The site in question asks a binder to solve two chemical problems at once. Its helices and strands mix nonpolar side chains, which favor being covered, with charged ones, which are costly to pull away from water unless they find a partner. The target is an ABM domain-containing protein from Betaproteobacteria, and the binder is a 78-residue minibinder. Every structure and binding outcome here is a model's prediction, not a measurement.

Target sequence: MLIRIWKVALAAGQGAALEHFAHTISLPMFRRHTGCLGVFFNRDEQTCVTVTLWRSEADIAAMEATDDYQSVVAQIEQSGILGDDHHTELYTVYGGFVSPALSPQLTQE

Starting binder: NEEEERRDAEAERQLRNLIRALRRGRFFGSPRTLKYAFRALKRRSRGNRRLRRLVRRLRRLKRRFLRRQGERDDDDDD

Computed backbone of the complex, before any changes:
Amino acid sequence: MLIRIWKVALAAGQGAALEHFAHTISLPMFRRHTGCLGVFFNRDEQTCVTVTLWRSEADIAAMEATDDYQSVVAQIEQSGILGDDHHTELYTVYGGFVSPALSPQLTQE
Amino acid sequence: NEEEERRDAEAERQLRNLIRALRRGRFFGSPRTLKYAFRALKRRSRGNRRLRRLVRRLRRLKRRFLRRQGERDDDDDD
Repeated sequence: MLIRIWKVALAAGQGAALEHFAHTISLPMFRRHTGCLGVFFNRDEQTCVTVTLWRSEADIAAMEATDDYQSVVAQIEQSGILGDDHHTELYTVYGGFVSPALSPQLTQE
Repeated sequence: NEEEERRDAEAERQLRNLIRALRRGRFFGSPRTLKYAFRALKRRSRGNRRLRRLVRRLRRLKRRFLRRQGERDDDDDD
């Protein structure tokens, strides 16, 4: 089980556009990938951070090789929402806890 | 057999997707998962000339990407 951290600069004033893209395009994309166990979209005024939880490294590699993922990345890159600097990190999970209360907090529409 | 043909078609799609993304300079993934994908696709390409040709193309693009990231390319031999 791995955590994938995607960090990219946020273009000035683009926070609302980022949030809209995340909810309407990125989230459905991650849900289509069965190896994805969770998604957390985050930002401040300068930085976009997406944290995903994955069953295996193979599942991440498979997602990254799809047209599904690559088209979403191309779309947001071309939109003017993001700056130039981007970074992806992987960390192996050696333990932890998830409260049953987590899911209702994330799924409010 | 049908299962092997299906696996070959899937491997070809993955190779073509990665090649396209790396050529555009729009591969948003990690060096680690790209190396993993390359090794798996290289193994899958054995005995298939079309897949091996695509693996060679991917290797050149992977090498370029890893250089830009300051990463070592462990798979130079192919």

At the start, the binder's first helix lies against target Ala65, Asp67 and Gln70, and its second against target Glu57 to Glu64. The loop between them reaches the target's strands and the helix carrying Val73 and Glu77. Each candidate is made from the best design so far, the parent, and compared with it. Mutations always refer to the binder.

The first candidate is Gln14Met, in the first helix, where the glutamine rests on target Ala65. Predicted binding is improved, and this becomes the parent. Methionine keeps that contact, although a salt bridge from binder Arg20 to target Asp67 drops out. A nonpolar chain probably suits alanine's methyl group better than an amide does.

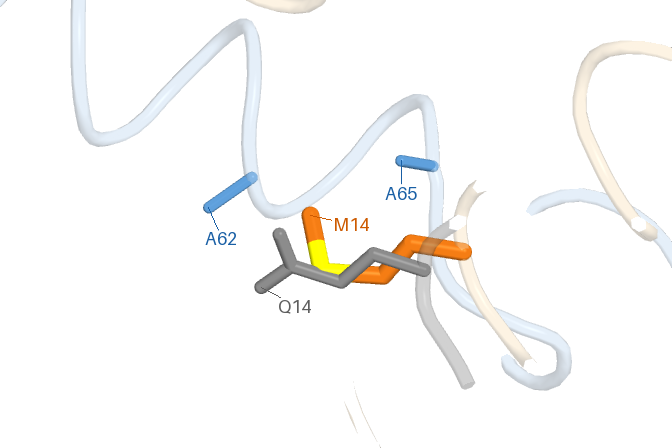
Gln14Met beside target Ala62 and Ala65, with the old side chain gray, the new one orange and target residues blue. Dashes in these pictures mark polar contacts in a single prediction; some don't hold up in repeat predictions, and the text doesn't count them.

Tyr36Arg replaces a ring in the second helix that lies across target Glu57, Ala58 and Ala61. The candidate is far less likely to bind, by the model, which cannot place it with confidence. Arginine might seem a natural partner for Glu57, but a flexible, charged chain is probably a poor cover for the alanines.

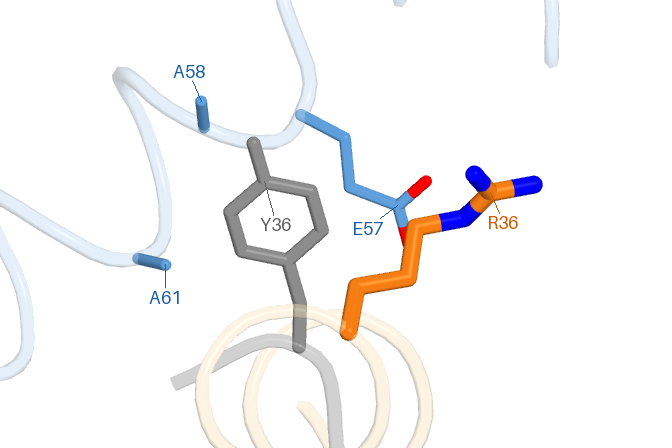
Tyr36Arg with target Glu57, Ala58 and Ala61.

Asn17Tyr/Phe27Tyr/Phe28Asp alters the first helix and the loop. Asn17 hydrogen-bonds to target Asp67 and the backbone of Ala65, and Phe27 leans on target Glu64. Phe28 nestles among target Trp6, Val73, Glu77 and His86, with backbone hydrogen bonds to Arg4 and Tyr69. The candidate comes out behind in the prediction. Tyr17 trades its hydrogen bonds for contact with target Gln70, while Tyr27 hydrogen-bonds to Glu64. Asp28 hydrogen-bonds to target Tyr69 and still touches Val73, but leaves Trp6, Glu77 and His86. A carboxylate in this largely nonpolar pocket is a plausible liability, though the mutations cannot be judged separately.

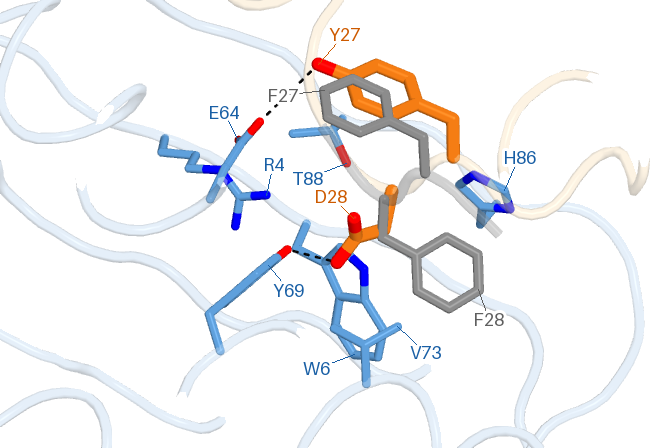
Phe28Asp and Phe27Tyr with target Arg4, Trp6, Glu64, Tyr69, Val73, His86 and Thr88.

Tyr36Val puts a small branched group in place of the ring over target Glu57, Ala58 and Ala61. Predicted binding is reduced. Valine reaches Glu57 and Ala61 but not Ala58, and binder Arg26 loses its salt bridge with target Glu77, although Arg20 regains its own. Nonpolar character alone seems insufficient without the ring's breadth.

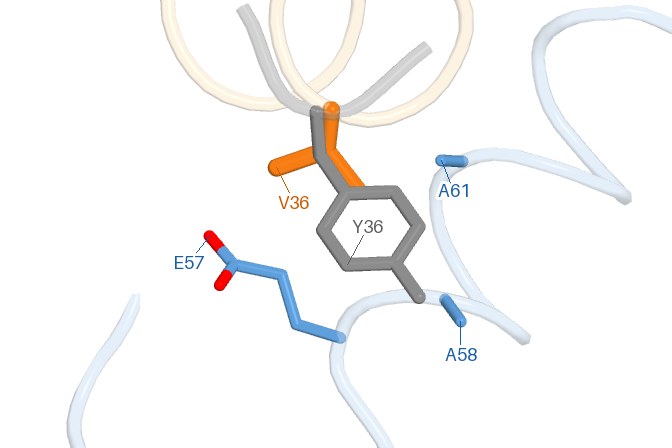
Tyr36Val with target Glu57, Ala58 and Ala61.

Next door, Ala37Phe enlarges a residue that only grazes target Ala61. This candidate falls far behind in the prediction and has no reliable placement. With no contacts to inspect, one can only suspect that a rigid ring is too bulky where the two helices meet.

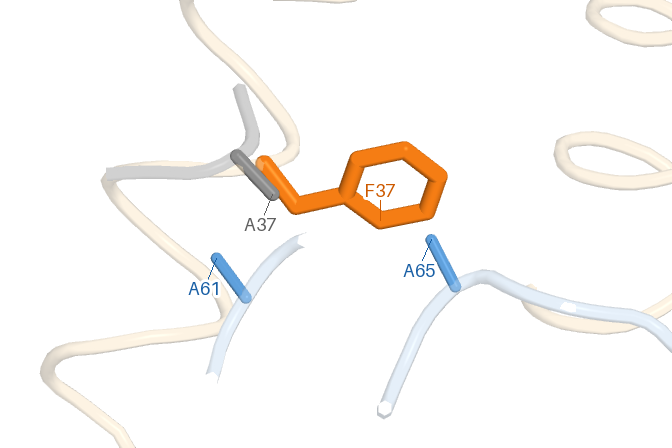
Ala37Phe with target Ala61 and Ala65.

Tyr36Ala trims the side chain covering target Glu57, Ala58 and Ala61 to a methyl group. Predicted binding is greatly reduced, and the model settles on no convincing arrangement. Alanine favors helices, so lost packing is a likelier cause than a damaged helix. The milder setback with valine, which keeps some of that packing, agrees.

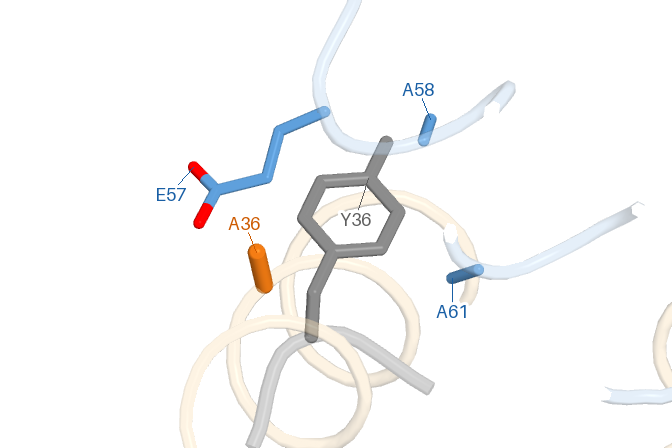
Tyr36Ala with target Glu57, Ala58 and Ala61.

Asn17Lys exchanges the amide that hydrogen-bonds to target Asp67 and the Ala65 backbone for a positive charge. By the model, the candidate is less likely to bind. Lysine forms no salt bridge with Asp67 and merely brushes Ala65, while binder Phe28 loses its backbone hydrogen bonds and its contact with target His86. The short amide probably supplies a geometry that a nearby opposite charge cannot replace.

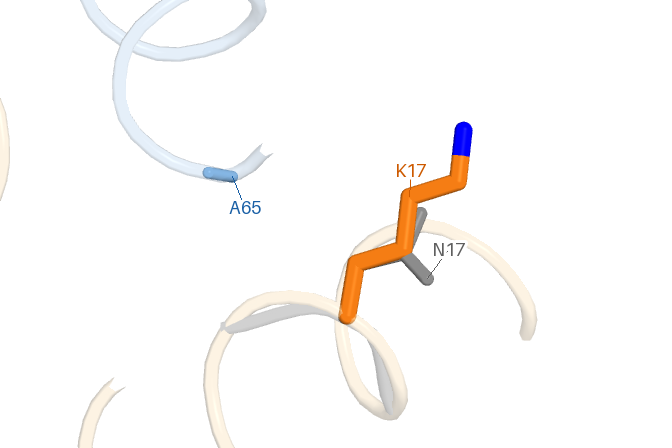
Asn17Lys near target Ala65, with the old binder laid onto the new pose.

In Ala21Val/Phe27Lys/Tyr36Pro, the outgoing alanine just reaches target Gln70, the phenylalanine rests on Glu64, and the tyrosine spans Glu57, Ala58 and Ala61. The prediction puts this candidate far behind, without a trustworthy pose. Proline is the leading suspect, since it removes the ring and disrupts helical hydrogen bonding, but the other mutations may contribute.

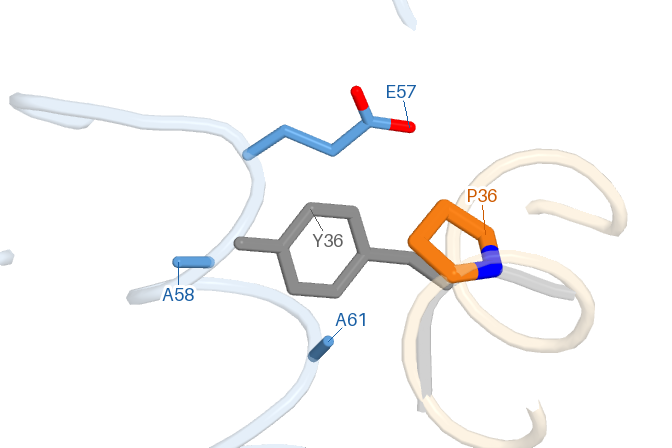
Tyr36Pro with target Glu57, Ala58 and Ala61, the variant laid onto the parent's pose.

Phe28Trp enlarges the loop's ring among target Trp6, Val73, Glu77 and His86. Predicted binding is greatly improved, and the candidate becomes the parent. Tryptophan retains those neighbors, extends to target Ile76 and Leu82, and hydrogen-bonds to His86. Its backbone now pairs with target Arg4 and Thr88, and binder Arg26 gains contact with target Ala74. The indole appears to fill space that phenylalanine leaves empty, while also offering an NH as a hydrogen-bond donor.

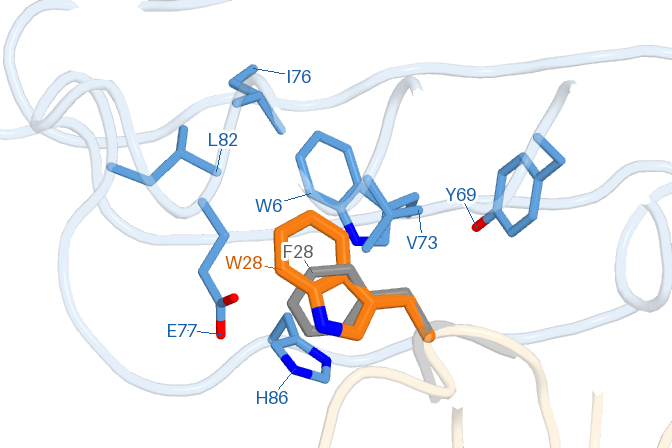
Phe28Trp with target Trp6, Tyr69, Val73, Ile76, Glu77, Leu82 and His86.

Arg57Glu reverses a charge in the binder's third helix, at a residue with no lasting contact with the target. Predicted binding is essentially unchanged, so the parent stays. The glutamate makes no lasting contact either, presumably lying too far away for its charge to matter.

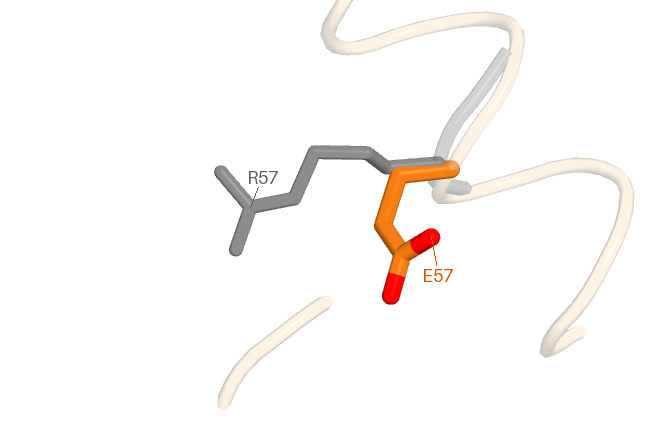
Arg57Glu, with no target residue close enough to be drawn.

Arg20Lys/Arg32Glu/Ala37Gln touches both contacting helices. In this parent, Arg20 forms its intermittent salt bridge with target Asp67, Arg32 lies against target Leu90 and pairs with Glu57, and Ala37 skims target Ala61. The candidate comes out about level in the prediction and is not kept. Both salt bridges vanish, with Lys20 disengaged and Glu32 scarcely in contact, while Gln37 packs against Ala61 and hydrogen-bonds to its backbone. Either the bridges are worth little or the glutamine compensates. Evidently position 37 can take a longer side chain that is flexible and polar.

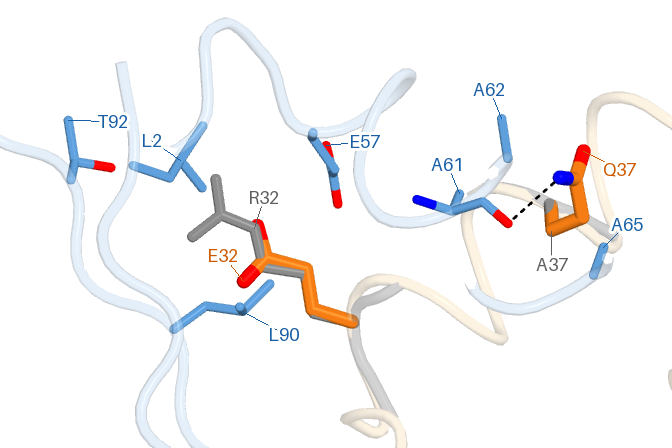
Arg32Glu and Ala37Gln with target Glu57, Ala61, Ala65 and Leu90 among their neighbors.

Asn17Met/Leu18Trp/Trp28Tyr replaces the hydrogen-bond partner of target Ala65, a leucine resting on that same alanine, and the indole in the pocket by target Trp6 and His86. The model makes this candidate much less likely to bind. The binder shifts, with Met17 against target Ala65 and Thr66 and Trp18 against Ala61 and Ala65. Tyr28 leaves the strands to lie along target Gln70, Val73, Ala74 and Glu77, hydrogen-bonding to the last. Vacating the pocket probably costs a great deal, although the first-helix mutations could be what displaces the loop.

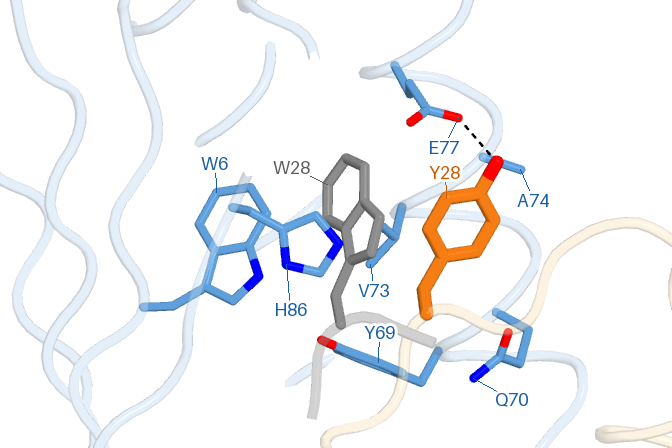
Trp28Tyr with target Trp6, Tyr69, Gln70, Val73, Ala74, Glu77 and His86.

Ser30Thr/Phe65Trp/Asp77Glu combines a loop serine that touches target Thr88 and Leu90 with two binder residues that have no persistent target contact. It comes out ahead in the prediction, and all three mutations pass into the new parent. Thr30 keeps the serine's contacts and adds target Glu89, while binder Trp65 and Glu77 remain off the interface. Threonine's extra methyl may fit the strand more snugly, but no candidate tests it alone.

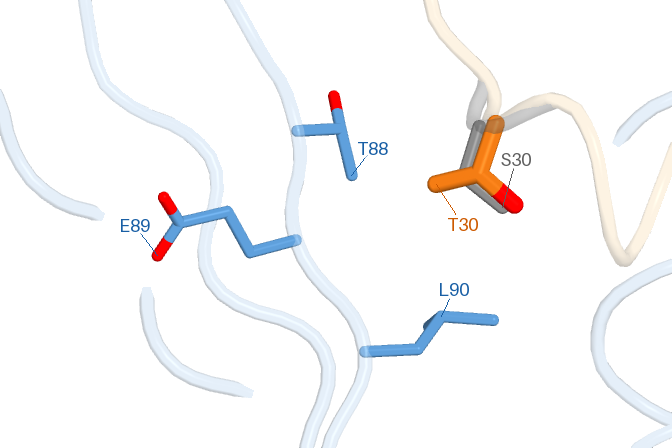
Ser30Thr with target Thr88, Glu89 and Leu90.

Arg32Tyr replaces the arginine that lies against target Leu90 and forms a salt bridge with Glu57. Predicted binding is about the same, and the parent is retained. Tyrosine packs against both and hydrogen-bonds to Glu57, and binder Arg20 again pairs with target Asp67. A positive charge therefore seems optional at position 32.

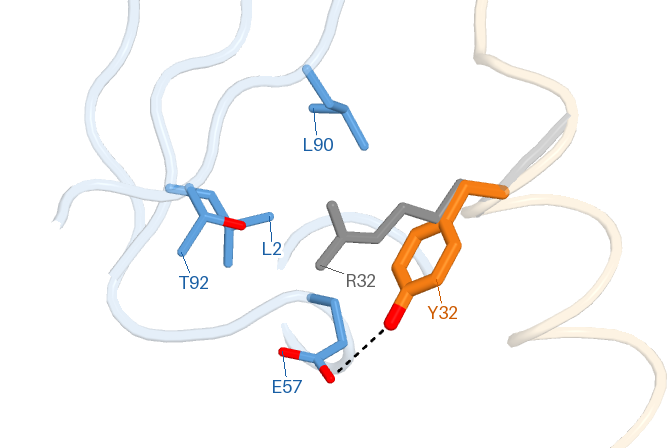
Arg32Tyr with target Leu2, Glu57, Leu90 and Thr92.

Thr30Arg introduces a long, charged chain where threonine sits against target Thr88, Glu89 and Leu90. Predicted binding drops sharply, and no dependable complex emerges. Since serine and threonine both fit, the loop probably runs too close to the strand for arginine, whatever attraction Glu89 might offer.

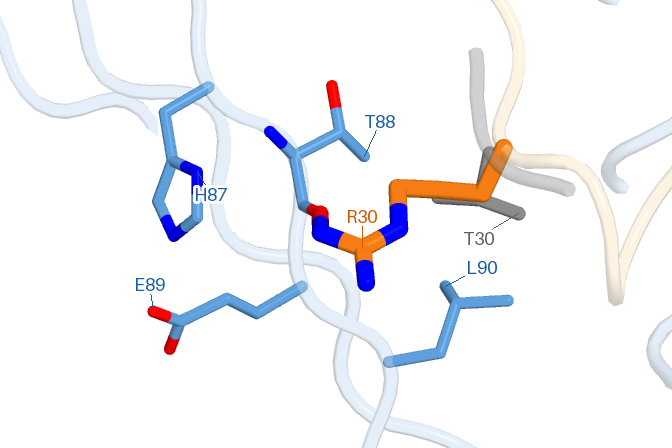
Thr30Arg with target His87, Thr88, Glu89 and Leu90.

Ala21Gln/Arg32Glu/Tyr36Leu changes the alanine near target Gln70, the arginine on Glu57 and Leu90, and the ring over Glu57, Ala58 and Ala61. This candidate ends up far behind in the prediction. Gln21 packs against Gln70 and hydrogen-bonds to the target's Glu64 backbone, but Glu32 hardly reaches Glu57 and Leu36 loses both alanines. Glu32 is tolerated in an earlier combination, so suspicion falls on the missing tyrosine, without clearing the other mutations.

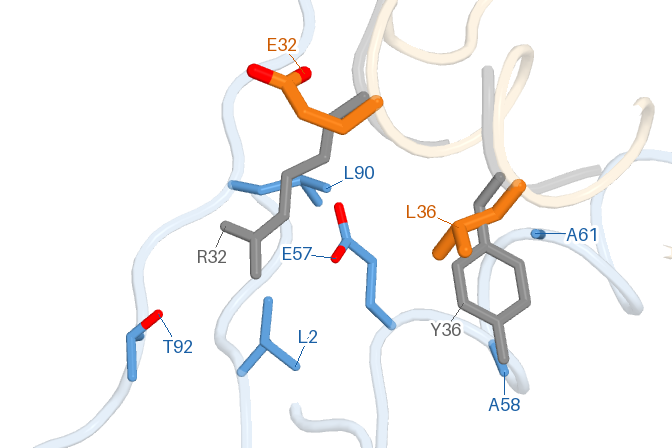
Tyr36Leu and Arg32Glu with target Glu57, Ala58, Ala61 and Leu90 among their neighbors.

Arg26Asn shortens a loop residue that lies against target Ala74 and forms a salt bridge with target Glu77. By the model, it is about as likely to bind as the parent, which stays. Asparagine touches target Val73 and hydrogen-bonds to Glu77, so a neutral donor apparently serves as well as the charge.

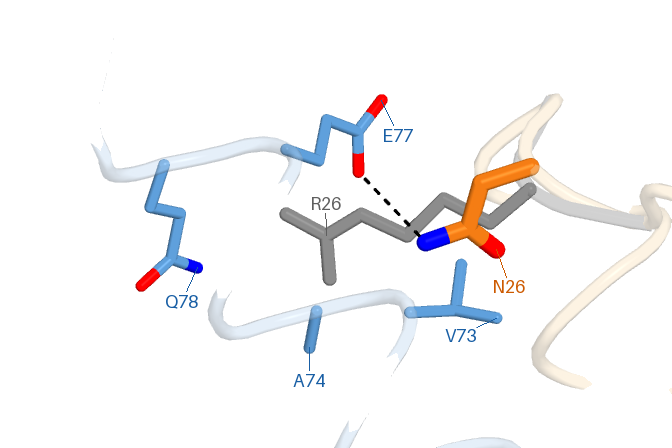
Arg26Asn with target Val73, Ala74, Glu77 and Gln78.

Met14Gln/Trp28Phe/Gln69Asn restores the starting residues on target Ala65 and in the pocket by target Trp6, and shortens a third-helix glutamine that makes no stable contact. Predicted binding is reduced. Gln14 still touches Ala65 and Asn69 stays off the interface, but Phe28 gives up target Ile76, Leu82 and the hydrogen bond to His86. This agrees with the earlier single mutations at 14 and 28, though it cannot divide the loss between them.

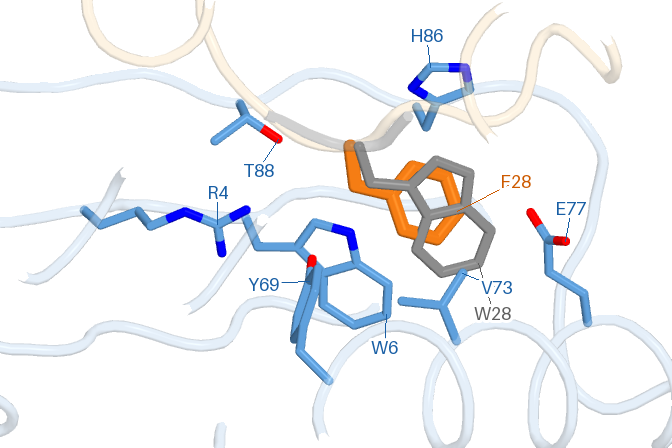
Trp28Phe with target Arg4, Trp6, Tyr69, Val73, Glu77, His86 and Thr88.

The best design overall carries Gln14Met/Phe28Trp/Ser30Thr/Phe65Trp/Asp77Glu. It comes out far ahead of the start in the prediction, with a confidently modelled interface.

Final binder: NEEEERRDAEAERMLRNLIRALRRGRFWGTPRTLKYAFRALKRRSRGNRRLRRLVRRLRRLKRRWLRRQGERDDDDED

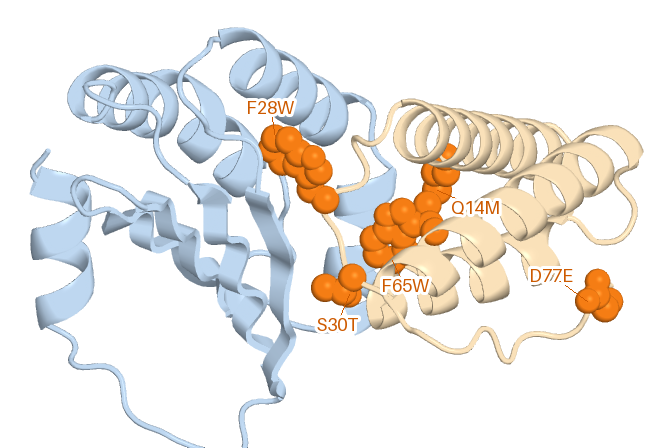
The whole final complex, with the target pale blue, the binder pale orange and side chains that differ from the start as orange spheres.

Against this target, the predictions chiefly favor two aromatic anchors. Tryptophan at binder position 28 fills the pocket lined by target Trp6, Val73, Ile76, Leu82 and His86, and tyrosine at 36 covers target Glu57, Ala58 and Ala61. Around target Ala65, they favor nonpolar methionine at 14 and the hydrogen-bonding asparagine at 17. Position 30 suits a small side chain such as threonine against the target's strand. Binder Leu18, Phe27 and Thr33 complete the interface, though none is tested alone.

The salt bridges are more negotiable, since neutral hydrogen-bond donors at 26 and 32 do about as well in the model. The predictions argue against smaller rings at 28, loss of the ring at 36, a bulky ring at 37, and long positive side chains at 17, 30 or 36, even with a target carboxylate close by.